# Design review: a minibinder for the LigA subunit of LigAB

The target was the LigA subunit of the aromatic-ring opening dioxygenase LigAB, from Alcaligenaceae.

Target sequence: MRETDVTQFLIDITRGQLKQAYAEDSQQVIAASPLSEAMRAAVREQDIAALWLAGVSPMALLYFARLCGWSMERYYACIGEAELTKADQAGSVSEARREPLQKRR

Starting binder sequence: NPPLTQPEVLALEIEYRNSPNFQRLMAELKRKGVPIKDVVKVLWEMLDAIDELEKKGITEEQLQAILQKASDRLEALINQ

Folding the sequences together gives this model.
Amino acid sequence: MRETDVTQFLIDITRGQLKQAYAEDSQQVIAASPLSEAMRAAVREQDIAALWLAGVSPMALLYFARLCGWSMERYYACIGEAELTKADQAGSVSEARREPLQKRR
Amino acid sequence: NPPLTQPEVLALEIEYRNSPNFQRLMAELKRKGVPIKDVVKVLWEMLDAIDELEKKGITEEQLQAILQKASDRLEALINQ
């Protein structure tokens, strides 16, 4: 599943042609979508971090978070934490070339 | 000026997101390491302003003013 397909789906349900249908029955709209099951699960569970890490357009994700009733503060805290986790994993790869006691970040 | 229809509002929002200037602003914010919090605040408040005016019937002039204000705020973050 390409991130552009997920981005377009999020635009469709928040601002586009699927907006009313999604409001009426979100589970049906998600089930009928062309998304992978992983992305359908992320949308179903409102897993904003997973969608961000999958490369969804920031603007589409903002629309979706707002549709889900998130506050601005919750949104940027979530995105910030996802970015720190990503940075830790990258740093962990570099640090693996040393002999240290490693801890998950 | 008559209020925009919802498809017209969406089309202008898409045009803004895809514009060379918006793309430049996003790239510069990332390059400069501007905190995600600050960028999100600008974009979130832009969407709030659009939503509020859509309740009353937003005109193209009003929408473009909101988008321009958001662009100006992003530029200011880049230049701090």
């Amino acid at each position: 599943m390409r991130e552009t397909d997920v981005t377009q789906f999020l635009i469709d349900i928040t601002r586009g042609q699927l907006k009313q249908a999604y409001a009426e029955d979100s589970q049906q709209v998600i089930a009928a979508s062309p998304l992978s099951e992983a992305m359908r699960a992320a949308v179903r569970e409102q897993d904003i971090a997973a969608l961000w890490l999958a490369g969804v357009s920031p603007m589409a994700l903002l629309y979706f978070a707002r549709l889900c009733g998130w506050s601005m503060e919750r949104y940027y805290a979530c995105i910030g934490e996802a970015e720190l986790t990503k940075a830790d994993q990258a740093g962990s790869v570099s640090e693996a070339r040393r002999e240290p006691l490693q801890k998950r970040r | 000026n008559p209020p925009l229809t919802q498809p017209e509002v969406l089309a202008l929002e898409i045009e803004y997101r895809n514009s060379p200037n918006f793309q430049r602003l996003m790239a510069e914010l990332k390059r400069k390491g501007v905190p995600i919090k600050d960028v999100v605040k600008v974009l979130w408040e832009m969407l709030d302003a659009i939503d509020e005016l859509e309740k009353k019937g937003i005109t193209e002039e009003q929408l473009q003013a909101i988008l321009q204000k958001a662009s100006d705020r992003l530029e200011a973050l880049i230049n701090q």

All structures and binding effects described here were computed, and none was measured.

## Round 1: Glu13Val

With Glu13Val in the binder, predicted affinity fell far below that of the starting design, which served as the initial template. Glu13, on the binder's first helix, had formed a salt bridge with target Arg15 and a hydrogen bond with target Tyr63. Valine, short and nonpolar, could form neither and only grazed target Met59 and Tyr63. Binder Gln6 also lost its hydrogen bond to the Arg15 backbone, and binder Trp44 its backbone hydrogen bond with target Arg66.

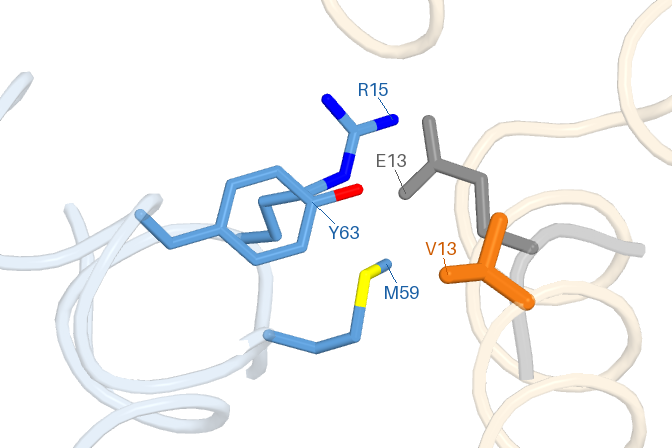
Glu13Val, with the old side chain in gray, the new one in orange, and target Arg15, Met59 and Tyr63 in blue. In every panel, a dashed line is a polar contact in that particular model; only those that persist from model to model count as bonds in the text.

## Round 2: Leu47His

The Leu47His variant was expected to bind far more weakly than the template. Leu47, on the binder's third helix, had rested against target Tyr63 and Arg66. The variant could not be placed reliably on the target, so its contacts offered no explanation, though a polar ring may be a poor substitute for a hydrocarbon here.

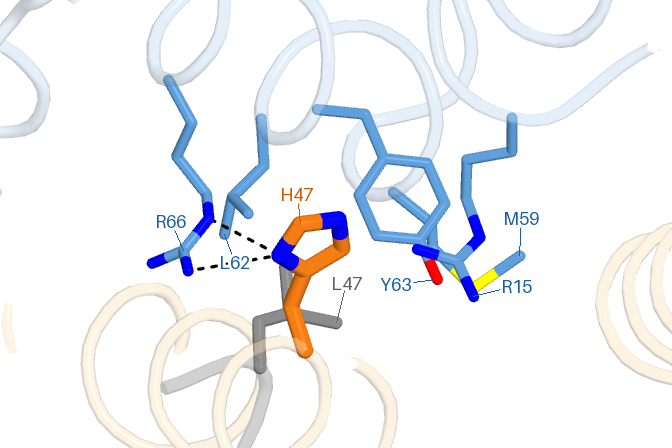
Leu47His, shown with target Arg15, Met59, Leu62, Tyr63 and Arg66.

## Round 3: Leu43Met

Once Leu43Met was made, binding was predicted to be much poorer. Leu43, on the binder's third helix, had packed against target Met59 and Leu62, whereas methionine only brushed Leu62. The binder shifted, and a new contact between its Leu47 and target Leu62 apparently did not compensate.

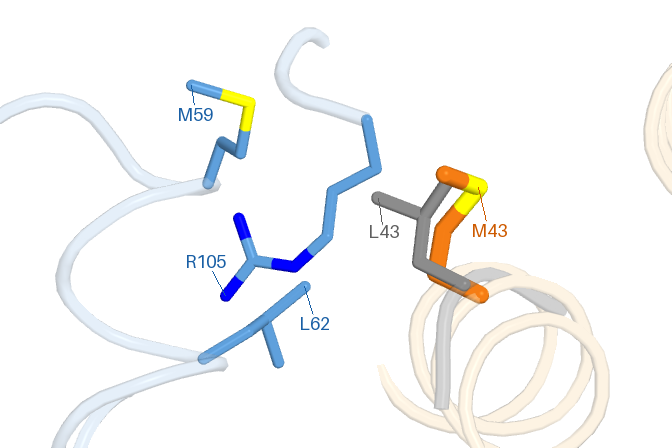
Leu43Met, shown with target Met59, Leu62 and Arg105.

## Round 4: Leu47Phe

Given Leu47Phe, modelled binding dropped steeply. Phenylalanine kept leucine's contacts with target Tyr63 and Arg66 and also reached Met59 and Leu62, so the contacts alone did not explain the loss. A bulky, rigid ring may have touched more of this surface while fitting it less well.

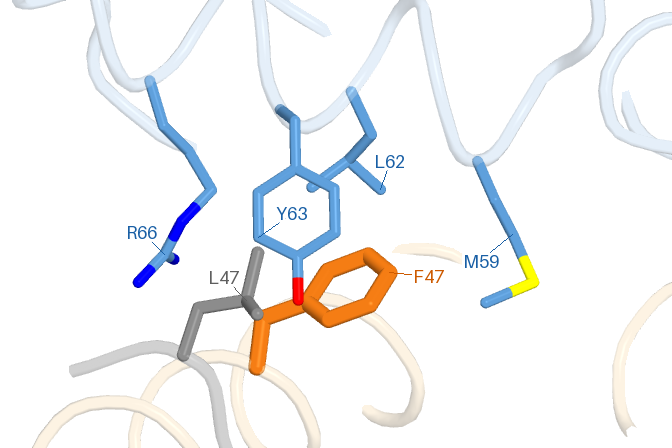
Leu47Phe among target Met59, Leu62, Tyr63 and Arg66.

## Round 5: Glu54Asp

Glu54Asp was predicted to be roughly neutral for binding, and the template stayed as it was. Glu54, late in the binder's third helix, had formed a salt bridge with target Arg15, but the shorter aspartate made no lasting contact. The binder moved, and its Gln6 lost the hydrogen bond to the Arg15 backbone. In this setting, binder Glu13 and Asp51 may have engaged the arginine well enough.

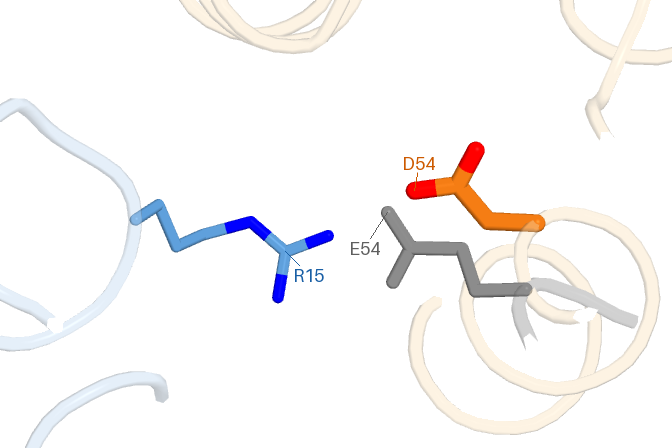
Glu54Asp, shown with target Arg15.

## Round 6: Glu13Ala

Putting Glu13Ala into the binder lowered its predicted affinity sharply. The salt bridge to target Arg15 and the hydrogen bond to Tyr63 gave way to a faint touch on Tyr63. Binder Gln6 again lost its hydrogen bond, while binder Leu47 gained target Leu62. Together with the valine result, this suggested that position 13 depended on glutamate's reach and polar contacts.

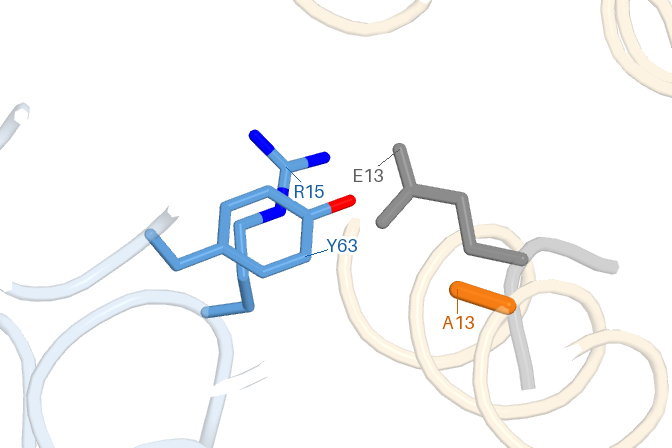
Glu13Ala, shown with target Arg15 and Tyr63.

## Round 7: Asp48Gln

For Asp48Gln, expected binding was far weaker than the template's. Asp48, on the binder's third helix, had formed a salt bridge with target Arg66. Glutamine is longer and uncharged, but no dependable model of the complex emerged to show which difference mattered.

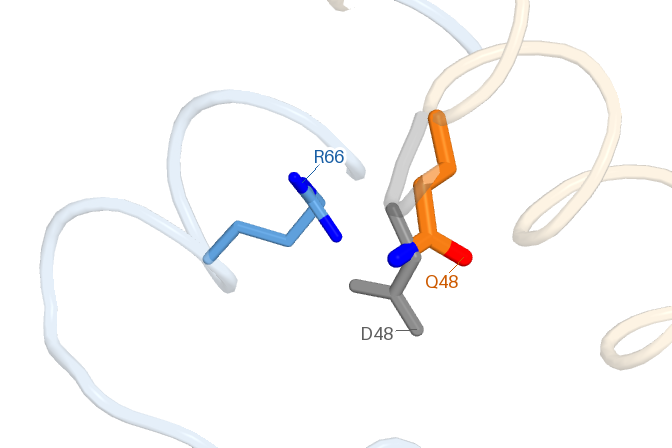
Asp48Gln, shown with target Arg66.

## Round 8: Asp48Glu

With Asp48Glu made, binding was again computed to be much poorer. Glutamate preserved the salt bridge to target Arg66, and binder Leu47 gained target Leu62, but binder Trp44 lost its backbone hydrogen bond with Arg66. Negative charge alone was evidently insufficient; the longer side chain may have held the arginine in a less favorable position.

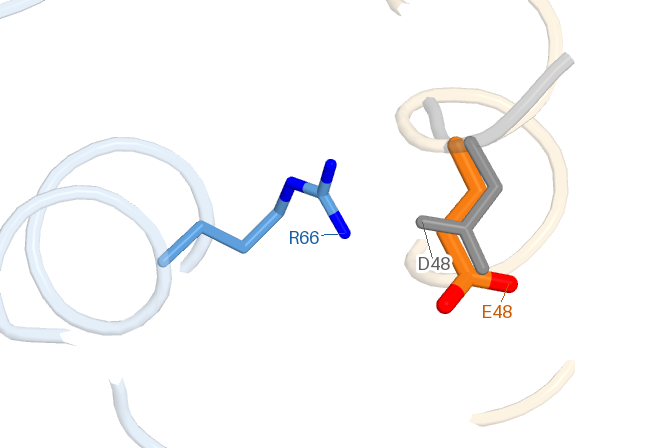
Asp48Glu beside target Arg66.

## Round 9: Leu47Met

Modelled binding rose with Leu47Met, and this variant became the template. Methionine retained leucine's contacts with target Tyr63 and Arg66 and extended to Met59 and Leu62, while binder Tyr16 also settled against Met59. Phenylalanine had reached the same target residues and fared badly, so the advantage plausibly lay in a slender, flexible chain that could adapt to the space between them.

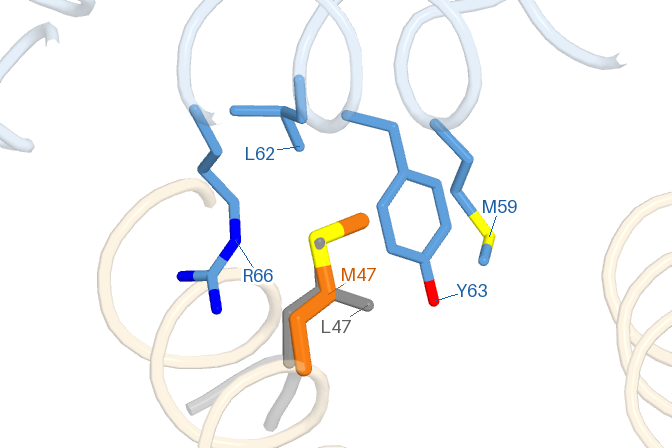
Leu47Met among target Met59, Leu62, Tyr63 and Arg66.

## Round 10: Leu43Lys

Relative to the new template, Leu43Lys was predicted to be highly detrimental to binding. Here binder Leu43 had packed only against target Leu62. Lysine reached both Leu62 and Met59, although binder Tyr16 lost its contact with Met59. Placing a charge against these nonpolar residues probably cost more than the added packing returned.

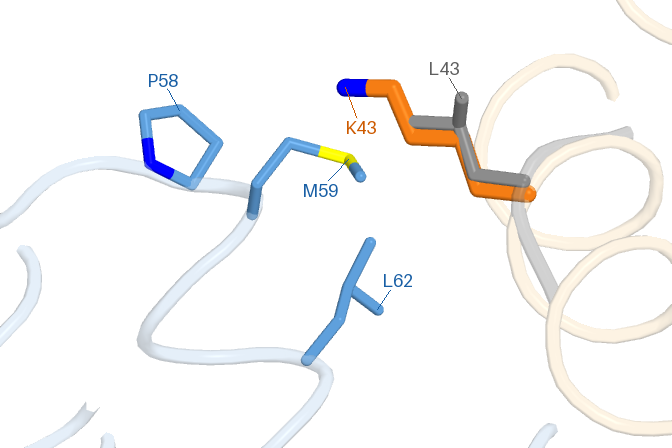
Leu43Lys, shown with target Pro58, Met59 and Leu62.

## Round 11: Asp48Ala

When Asp48Ala went into the binder, predicted affinity fell a long way. Alanine removed the group that had paired with target Arg66 and offered little surface in exchange. That was a possible cause, but the bound arrangement was too uncertain to confirm it.

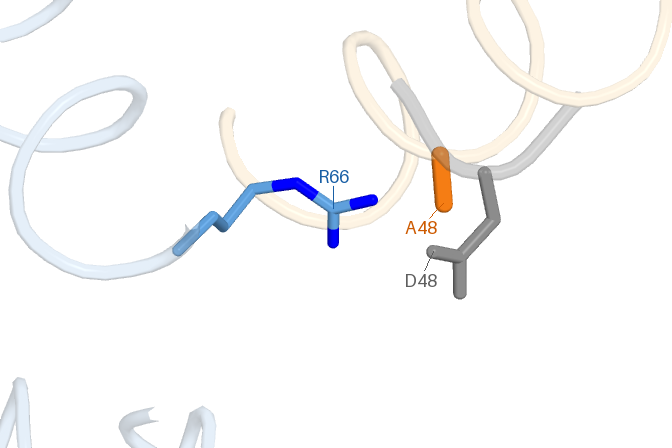
Asp48Ala, shown with target Arg66.

## Round 12: Glu54Asp

Glu54Asp, now on the template carrying Met47, was expected to weaken binding greatly. The salt bridge to target Arg15 dwindled to a glancing contact, binder Gln6 lost its hydrogen bond, and binder Tyr16 and Met46 both left target Met59. Binder Met26 and Ile36 gained target Lys103 and Pro100, respectively. The same edit had been neutral in round 5, so its cost seemed to depend on the surrounding interface.

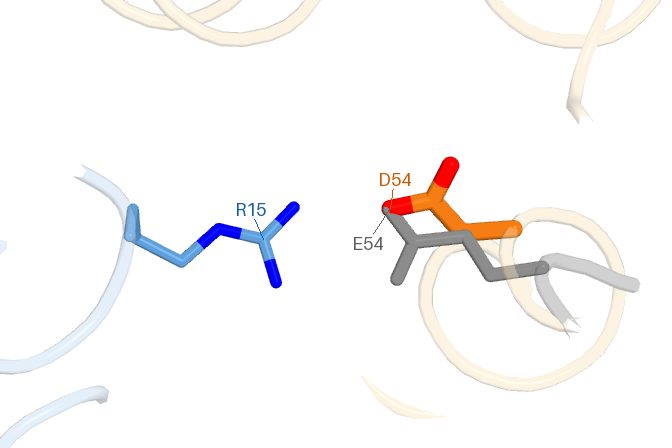
Glu54Asp, shown with target Arg15.

## Round 13: Lys37Trp

After Lys37Trp, binding was predicted to be far poorer. Lys37, early in the binder's third helix, had lain against target Tyr76. Tryptophan kept that contact, added a backbone hydrogen bond with Tyr76 and reached target Ile79. However, the binder shifted, its Met47 lost target Met59 and Leu62, and its Gln6 lost the bond to Arg15. The local gain appeared to come at the expense of central packing.

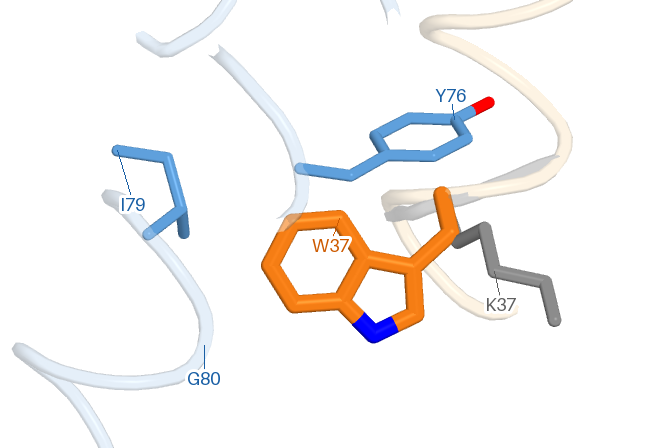
Lys37Trp with target Tyr76, Ile79 and Gly80, the old binder laid onto the new pose.

## Round 14: Arg17Trp

Given Arg17Trp, computed binding rose, and the edit joined Leu47Met in the template. Arg17, on the binder's first helix, had contacted only target Met59, whereas tryptophan lay against Pro58, Met59, Leu62 and Lys103. The binder repositioned, bringing its Ile14 onto Met59 while its Tyr16, Phe22 and Met46 came away. A broad aromatic ring probably suited this largely nonpolar patch better than a charged group did.

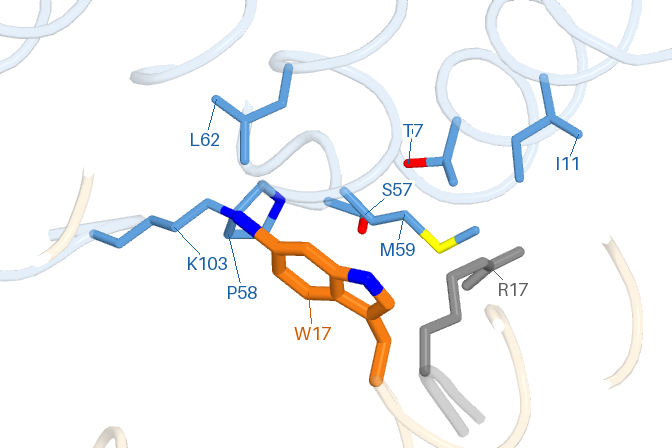
Arg17Trp, shown with target residues including Pro58, Met59, Leu62 and Lys103.

## Round 15: Gly33Val

Gly33Val was predicted to be about neutral for binding and was not carried forward. Position 33 lay in the loop before the binder's third helix, where neither glycine nor valine held a contact with the target. The binder's placement changed with no evident benefit.

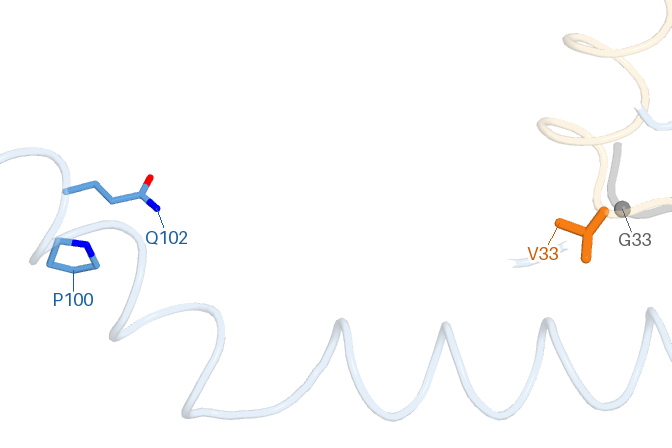
Gly33Val, shown with target Pro100 and Gln102.

## Round 16: Asp51Pro

With Asp51Pro in the binder, predicted affinity fell. In this template Asp51, on the third helix, had formed a salt bridge with target Arg66, while proline made no stable contact. Arg66 also lost its backbone hydrogen bond with binder Trp44 and its packing against binder Met47. Proline lacks the amide hydrogen that a helix uses, so local distortion may have compounded the missing charge.

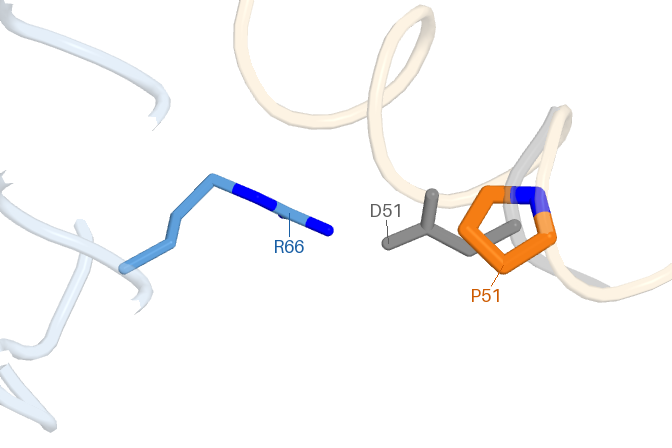
Asp51Pro, shown with target Arg66.

## Round 17: Trp44Leu

The Trp44Leu variant was expected to bind much more weakly than the template. Trp44, midway along the binder's third helix, had packed against target Leu62, Arg66, Trp70, Ser71, Met72 and Tyr75, with a backbone hydrogen bond to Arg66. Leucine retained only Leu62 and Met72, and was probably too small to fill the site.

The binder also shifted. Its Ile14 and Trp17 gained target Ile11 while losing Met59 and Leu62, respectively, and its Leu43 gained Met59.

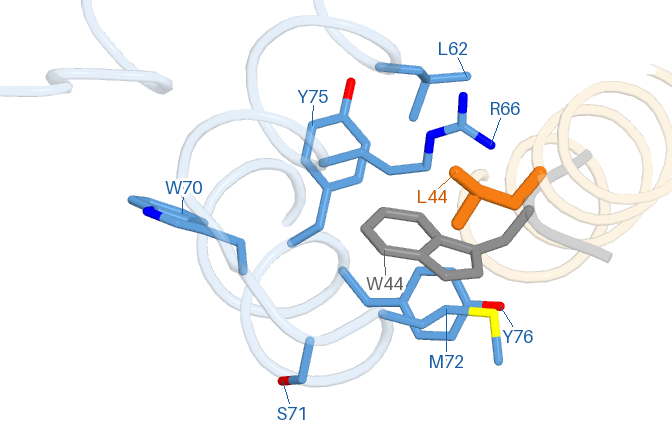
Trp44Leu, shown with target Leu62, Arg66, Trp70, Ser71, Met72, Tyr75 and Tyr76.

## Round 18: Gly33Ala

With Gly33Ala made, predicted binding was comparable to the template's, and glycine was kept. The binder moved, but alanine, like glycine and valine, found no steady partner on the target. This loop position seemed to contribute little directly.

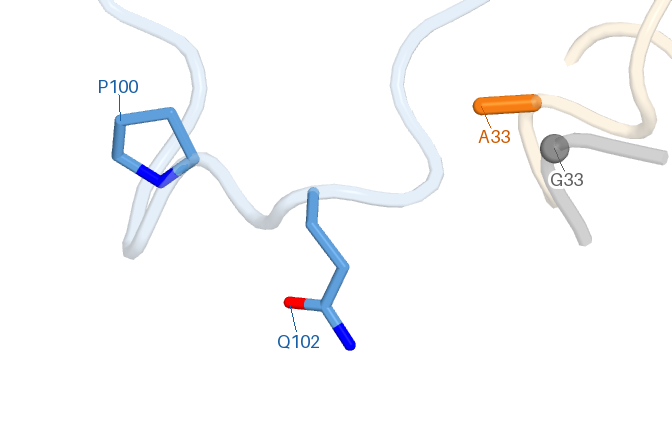
Gly33Ala, shown with target Pro100 and Gln102.

## Round 19: Asp48Phe

Modelled binding stayed about level with Asp48Phe, which was not adopted. Phenylalanine replaced the salt bridge to target Arg66 with packing against that residue. Binder Trp44 gained target Ala65 but lost its backbone hydrogen bond, binder Leu43 left target Leu62, and binder Glu54 lost its salt bridge to Arg15.

Aromatic rings can interact favorably with arginine, which may have provided compensation that glutamine, glutamate and alanine could not. Those edits were made on earlier templates, however, so the comparison was indirect.

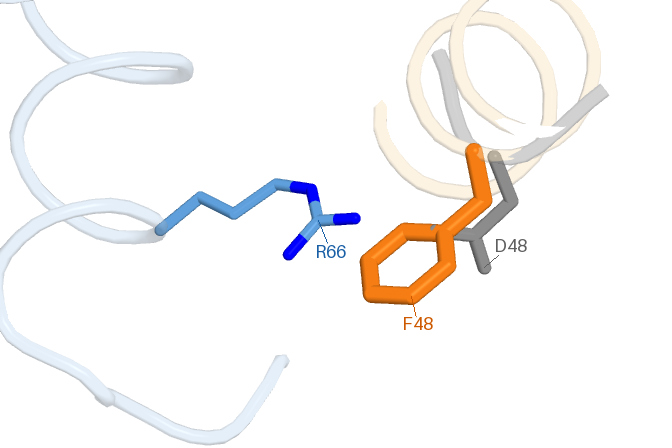
Asp48Phe beside target Arg66.

## The final design

The best design was Arg17Trp+Leu47Met. It was predicted to bind far better than the starting design, and its interface was modelled with confidence.

Final binder sequence: NPPLTQPEVLALEIEYWNSPNFQRLMAELKRKGVPIKDVVKVLWEMMDAIDELEKKGITEEQLQAILQKASDRLEALINQ

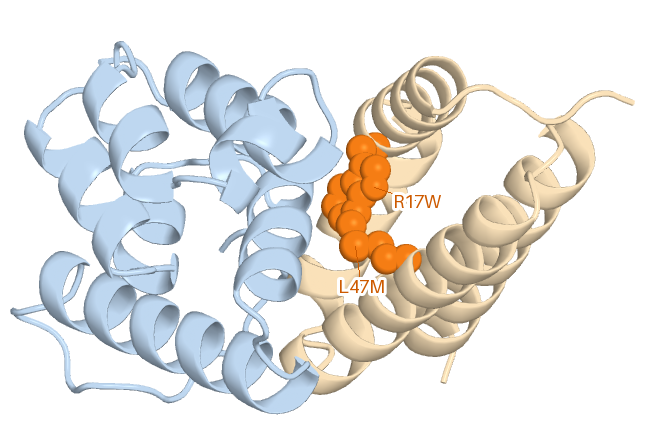
The whole final complex, with the target in pale blue, the binder in pale orange and the side chains changed by Arg17Trp+Leu47Met as orange spheres.

## What this target wants from a binder

The predictions favored closely fitted nonpolar packing at the center. That meant tryptophan at binder position 44 for the site around target Leu62, Trp70, Met72 and Tyr75, and another at 17 over Pro58 and Met59. Flexible methionine did best at binder position 47, where histidine and phenylalanine fared badly, while position 43 preferred leucine to methionine or lysine.

Around this center, the predictions favored acidic binder residues facing the target's arginines: Glu13 and Glu54 for Arg15, and Asp48 and Asp51 for Arg66. They argued against small nonpolar residues at 13, proline at 51, and glutamine, glutamate or alanine at 48, where only phenylalanine matched aspartate. Shortening Glu54 was tolerated on one template and very costly on another, leaving glutamate the safer choice.

Binder Ile36, Lys37, Val40 and Lys41 completed the modelled interface along target Met72, Tyr75, Tyr76 and Ile79. Of these only Lys37 was edited, and tryptophan there was strongly disfavored, while edits at loop position 33 brought no gain. Added contacts were a poor guide by themselves, since several edits touched more of the target and still lowered predicted binding.